User: The target is a PIN domain-containing protein from Acidobacteriota: MNIYLDACCLNRLTDDQNQPRIREEAAAVERVFKLVRDGTVQWISSDALADEIDRNPDLERKSGNVALLALASEIIEENDQIAHRAKALHKAGYGVFDALHLACAEAARVDVMLTTDDRFVRKASRGDGRPRVAVRNPLFWSQENSP

The starting design is a 68-residue minibinder: QREVDRDYEDMARRQQRLLDFLYRLADEAEQRARESGSPQAREQLAKIREVLEQIEKHYARLMERLRQ

Computed backbone of the complex, before any changes:
């Protein structure tokens, strides 16, 4: 099983744990990384995620997220086909980075893209831009995929 | 000055939480590598140790700044 993670998933590992939902999502992201460690899932990442992380002004969060990218099995390079698809997704109402991540996930043919952005999940579930990859919150996905 | 100290304390807390998780992940990966002996298990352990080393260096720099 191949998965794609966006930046907000990685950020949950260092986010402030004051809110119960953030604590639950952080625990879920930890379970996802345990599945990556076990070889149960393969994390496919991209230059798009690396670029978004590099743009983060919080140097401590950037450093941790850069290091975590080493756990990815593959980092795909953005190409013209991905950029063209991302443009179409952006016109369909996705944010710039969300559209690029979804296009990367589609090009990699992952089984699921994980994000803690519930607005992104809802847009994809409605079929906006006719996504070719399921977009799920790791909180609910990990419960279904963790015995 | 008090606000600056609080910001560094918050950064240290975030890094410690990530380190604690990665230490647990590494311990389990080491056990799997010993038990299976598979090249895949050893590769995963090596990746986790590399991540730990990078974050430990960052944490050490942060703690040095807090002492100054």

Where do they meet?

Advisor: Binder helix 1 runs along target residues L13 to Q17 and E30 to D38, and also reaches D58 and E60. Binder helix 2 lies mainly against the target helix spanning S63 to L71. The site mixes nonpolar patches with charged side chains. All structures and outcomes here come from computation, with no affinity measured.

User: What does R17N+E28R do to the binder?

Advisor: Both sit in helix 1. R17 hydrogen-bonds to the backbone of target T14 and D15 and touches Q17, while E28 forms a salt bridge with target R37. The candidate is expected to reduce affinity sharply, and the starting sequence remains the working design. No reliable binding arrangement emerges. Asparagine may be too short to reach that backbone, and arginine may repel target R37, but the effects cannot be separated.

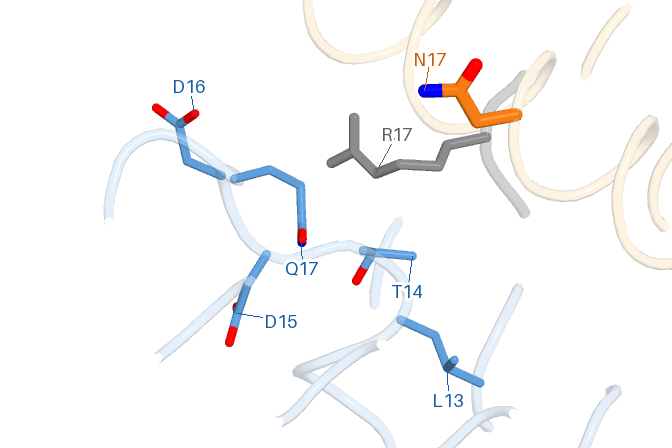
R17N is overlaid on the earlier pose near target T14, D15 and Q17, with the old side chain gray, the new one orange and target residues blue. Each close-up shows one of several predicted models, with close polar atoms joined by dashes; the description keeps to bonds found in a majority of the models.

User: What about A29I+V51I?

Advisor: A29 in helix 1 rests against target R37, and V51 in helix 2 against target A67, L68 and L71. Reduced affinity is expected, so the pair is dropped. The binder's placement becomes uncertain. Both mutations add bulk, which could crowd either contact.

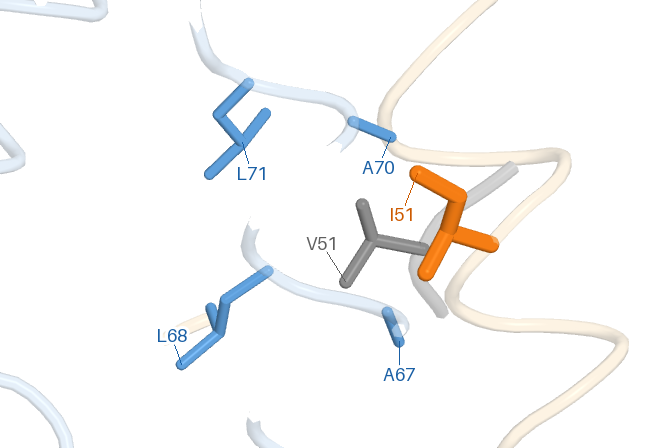
V51I is overlaid on the earlier pose beside target A67, L68 and L71.

User: And L18I?

Advisor: L18, in helix 1, packs against target L13 and T14. This mutation is expected to reduce affinity, and leucine stays. There are no dependable new contacts to inspect. Isoleucine is the same size but branches closer to the backbone, so shape probably matters here as well as hydrophobicity.

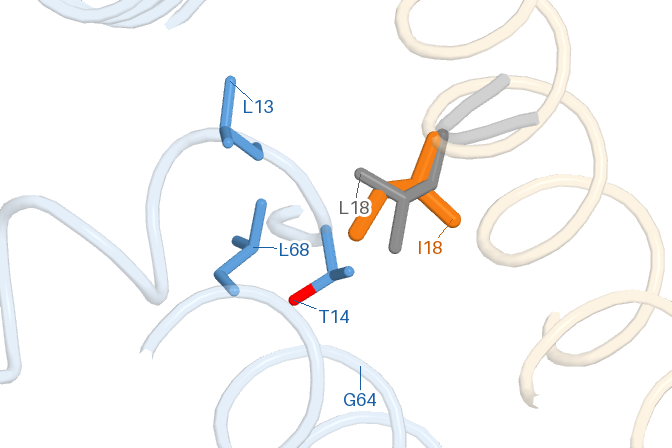
L18I is shown with target L13, T14, G64 and L68.

User: How does F21D+L25A fare?

Advisor: In helix 1, F21 lies against target E30 and F33, and L25 against target K34 and R37. A large reduction in affinity is expected, and neither mutation is kept. The prediction settles on no clear complex. The pair removes much nonpolar surface and puts a negative charge near target E30, either of which could be costly.

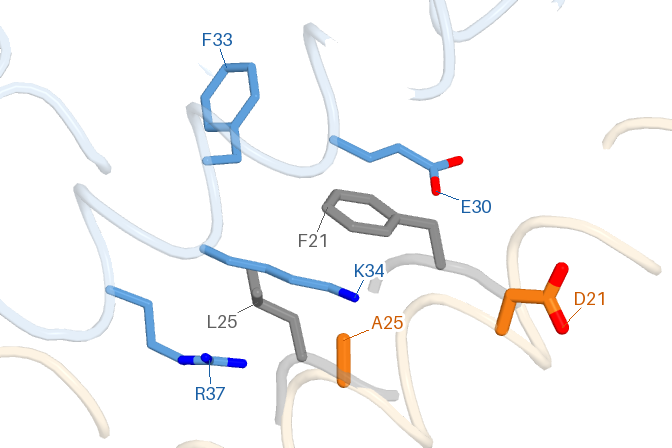
F21D+L25A is overlaid on the earlier pose near target E30, F33, K34 and R37.

User: What happens with M11K+R17F?

Advisor: M11 in helix 1 touches target E60, and R17 bonds to the backbone of target T14 and D15. This candidate is expected to enhance affinity greatly and becomes the working design. K11 keeps the contact with target E60 and adds a salt bridge. F17 trades the hydrogen bonds for packing against target L13, Q17 and A26. Elsewhere, binder R14 gains contact with target D15 and D16, while binder Q15 loses a hydrogen bond to target E60. Covering a nonpolar patch with a ring and pairing opposite charges could both help, though neither mutation is tested alone.

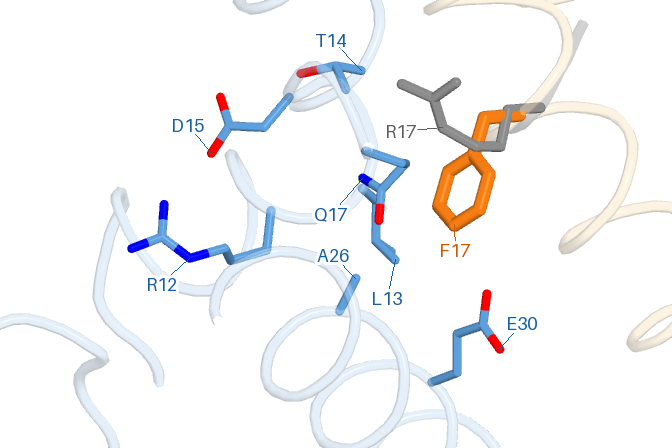
R17F is shown with target L13, Q17 and A26.

User: What about F21Y+Q44V?

Advisor: F21 now contacts target L13, E30 and F33, while Q44 in helix 2 only grazes target V36 and R37. The pair is expected to reduce affinity severely and is set aside. With no trustworthy placement, the cause is uncertain. Tyrosine's hydroxyl may be hard to bury, or valine may suit the helix poorly.

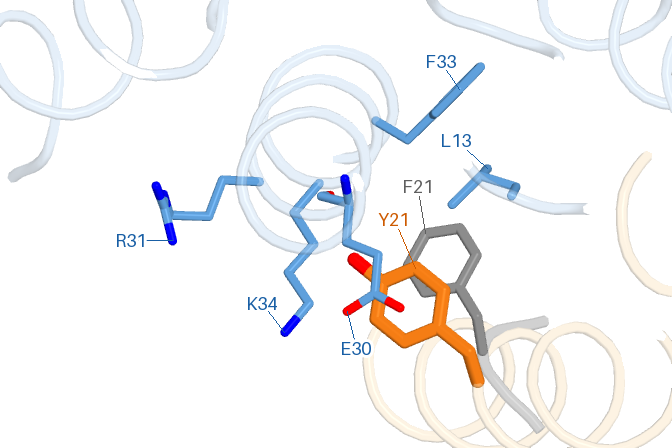
F21Y is overlaid on the earlier pose beside target L13, E30 and F33.

User: And R14F+H58S?

Advisor: R14 in helix 1 touches target T14, D15 and D16 and forms a salt bridge with D58, though it lies near the target's positive R61. H58 in helix 2 touches target S63. Affinity is expected to be much reduced, so the working design stands. The new contacts are unresolved, but phenylalanine cannot keep the salt bridge, and serine may fall short of target S63.

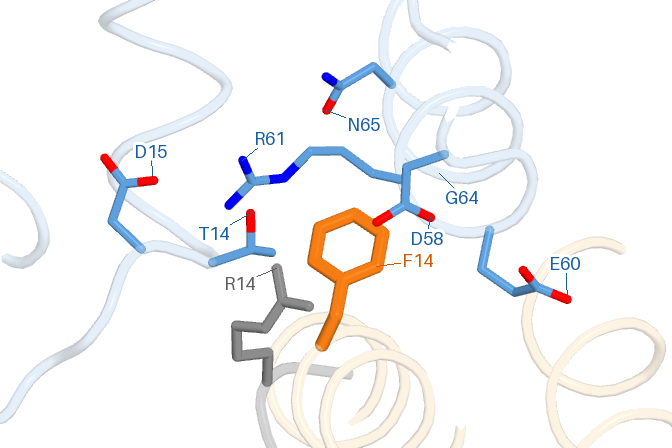
R14F is shown with target T14, D15, D58 and R61.

User: What does V51A do?

Advisor: V51 currently sits against target A67 and L71. The mutation is expected to enhance affinity and joins the working design. A51 touches only target A67, but binder L18 gains contact with target G64, and binder I48 with target L71. Binder K11 loses its salt bridge. A smaller side chain plausibly lets the helices settle closer, which also fits the setback with the candidate containing V51I.

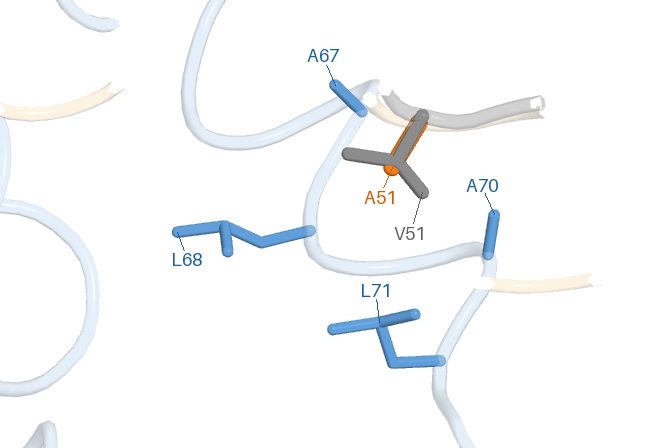
V51A is shown with target A67, L68 and L71.

User: How about K11G+L25Y?

Advisor: K11 rests on target E60, and L25 on target K34 and R37. Together the mutations are expected to reduce affinity greatly, so both are discarded. G11 hardly reaches target E60. Y25 packs against target F33, R37 and L71 and hydrogen-bonds to the backbone of F33 and R37. Those added contacts do not explain the result. Glycine may destabilize helix 1, or the ring may be awkward to accommodate.

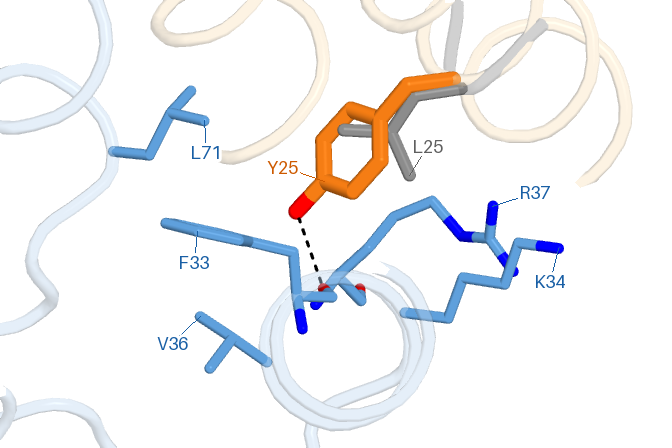
L25Y is shown with target F33, K34, R37 and L71.

User: What comes of R32D+Q44M?

Advisor: R32 in helix 1 engages target D38 through a salt bridge and a backbone hydrogen bond, and Q44 now touches target R37. Enhanced affinity is expected, and both mutations are carried forward. D32 forms a salt bridge with target R37 instead, and M44 packs against target V36 and R37. Binder E28 gains a salt bridge with target K34, while binder I48 loses contact with target R37. Acidic side chains may suit this basic patch, and methionine may cover its nonpolar portion, but the credit cannot be divided.

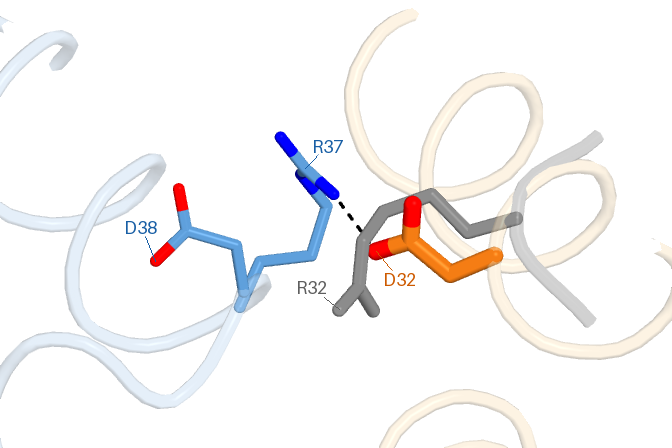
R32D is shown with target R37 and D38.

User: And K47R?

Advisor: K47 in helix 2 touches target L71 and hydrogen-bonds to the backbone of A72. Expected affinity is about the same, so lysine stays. R47 bonds to the backbone of target A70 and A72 and packs against A70. One long, positive side chain seems to substitute for the other.

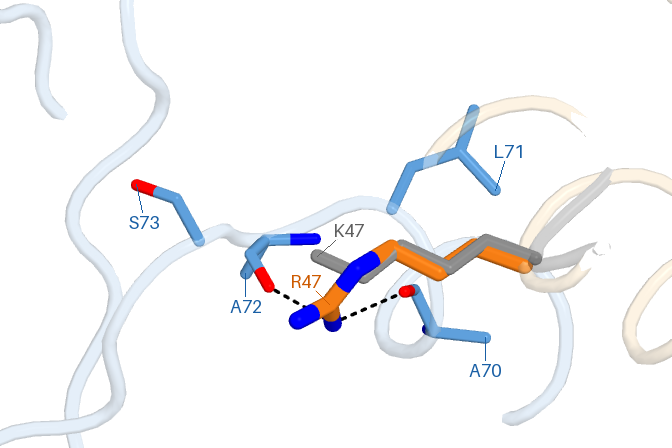
K47R is shown with target A70, L71 and A72.

User: What about A29D+Q54W?

Advisor: A29 touches target R37, and Q54 in helix 2 touches target A67. The candidate is expected to reduce affinity substantially and is not adopted. D29 forms a salt bridge with target R37, while W54 covers target S63, V66 and A67 and bonds to the S63 backbone. However, binder E28 loses its bridge to target K34, and binder R14 its backbone bond to target T14. The larger side chains may disturb the wider fit, though the contacts give no clear explanation.

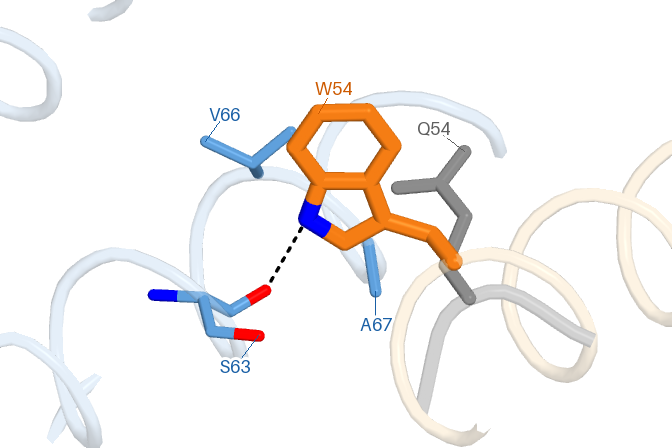
Q54W is shown with target S63, V66 and A67.

User: How does I48V+Q54K compare?

Advisor: In helix 2, I48 meets target L71 and Q54 meets target A67. Little change in affinity is expected, and the working design is retained. V48 and K54 keep the same partners, suggesting some tolerance at these positions.

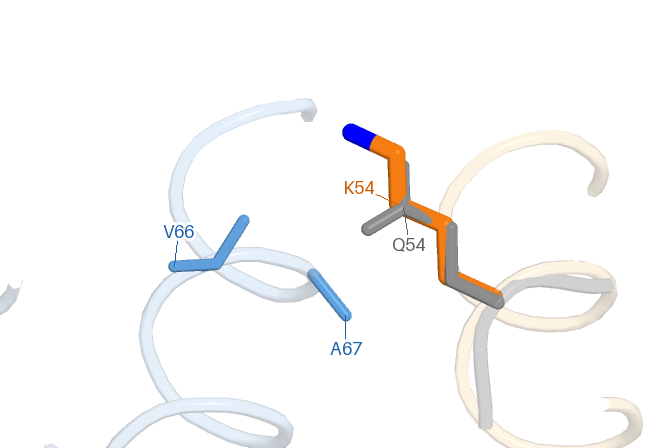
Q54K is shown with target V66 and A67.

User: And K47R+K57R?

Advisor: K47 contacts target L71 and A72, while K57, also in helix 2, has no consistent partner. The pair leaves expected affinity essentially level and is not kept. R47 again bonds to the backbone of target A70 and A72, and binder I48 regains contact with target R37. R57 finds no lasting contact, so it probably contributes little.

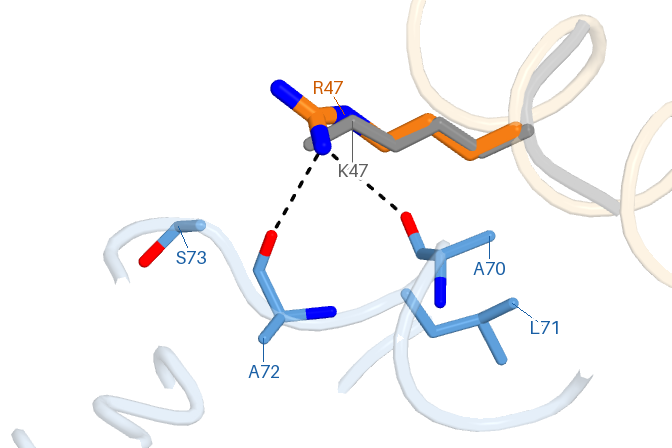
K47R appears beside target A70, L71, A72 and S73.

User: What does F21L do?

Advisor: F21 packs against target L13, E30 and F33. Leucine is expected to reduce affinity, so phenylalanine remains. L21 keeps target L13 and E30 but loses F33, and binder R14 loses its bridge to target D58, although binder K11 regains its bridge to target E60. Alongside the aspartate and tyrosine candidates, this suggests a preference for a large, wholly nonpolar ring.

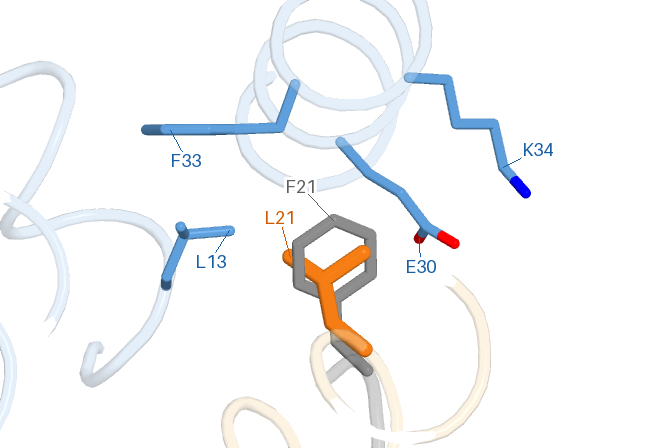
F21L is shown with target L13, E30 and F33.

User: What about L25K?

Advisor: L25 lies against target K34 and R37. A steep reduction in affinity is expected, and leucine is retained. The binder cannot be placed reliably. Leucine probably fits against the hydrocarbon stems of those target residues, whereas lysine brings a repelling charge. The alanine and tyrosine candidates hint that size matters too, although each carries a second mutation.

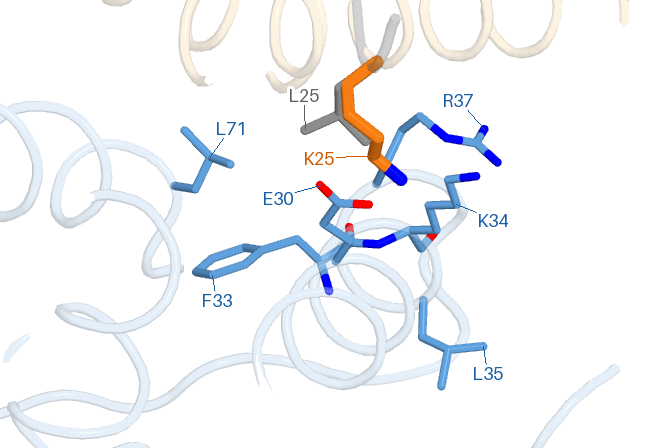
L25K is overlaid on the earlier pose near target F33, K34 and R37.

User: And A33V+K47R?

Advisor: A33 in helix 1 makes no persistent target contact, and K47 meets target L71 and A72. No appreciable shift in affinity is expected, so the working design is unchanged. V33 also lacks a partner, while R47 touches target A70 and L71 and bonds to the backbone of A70 and A72. Again, the extra hydrogen bond appears to add little.

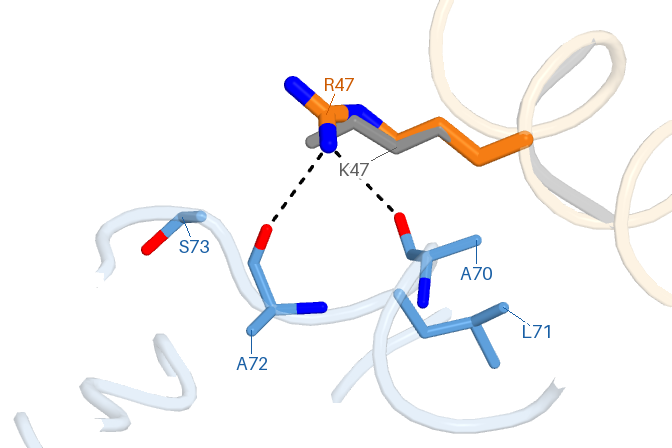
K47R is drawn with target A70, L71 and A72.

User: Which design comes out best overall?

Advisor: The design carrying M11K+R17F+R32D+Q44M+V51A: QREVDRDYEDKARRQQFLLDFLYRLADEAEQDARESGSPQAREMLAKIREALEQIEKHYARLMERLRQ

Together these mutations are expected to enhance affinity greatly over the start, and the interface is predicted with confidence.

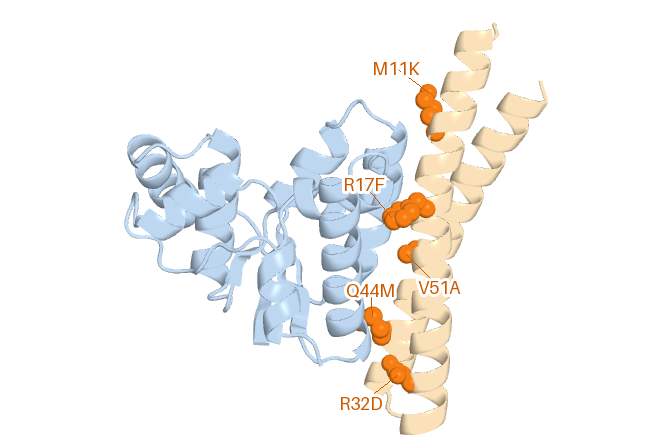
The final complex shows the target in pale blue and the binder in pale orange, with side chains that differ from the start as orange spheres.

User: What does this target want from a binder?

Advisor: The predictions favor a nonpolar stripe on binder helix 1: F17, L18 and F21 around target L13, with F21 reaching target F33, and L25 against target K34 and R37. Complementary charges flank it, with binder R14 pairing with target D58, binder R24 with target E30, and binder E28 and D32 with the target's K34 and R37 patch. On helix 2, they favor a small A51 facing target A67, and M44 beside target V36 and R37. Support for binder K11, F17, D32 and M44 comes only from paired mutations.

Binder positions 33, 47, 48 and 57 appear to tolerate conservative swaps. The predictions argue against isoleucine at 18, a smaller or more polar side chain at 21 and positive charge at 25. Less directly, they disfavor extra bulk at 29 or 51, reversing the charge at 28 and removing it at 14.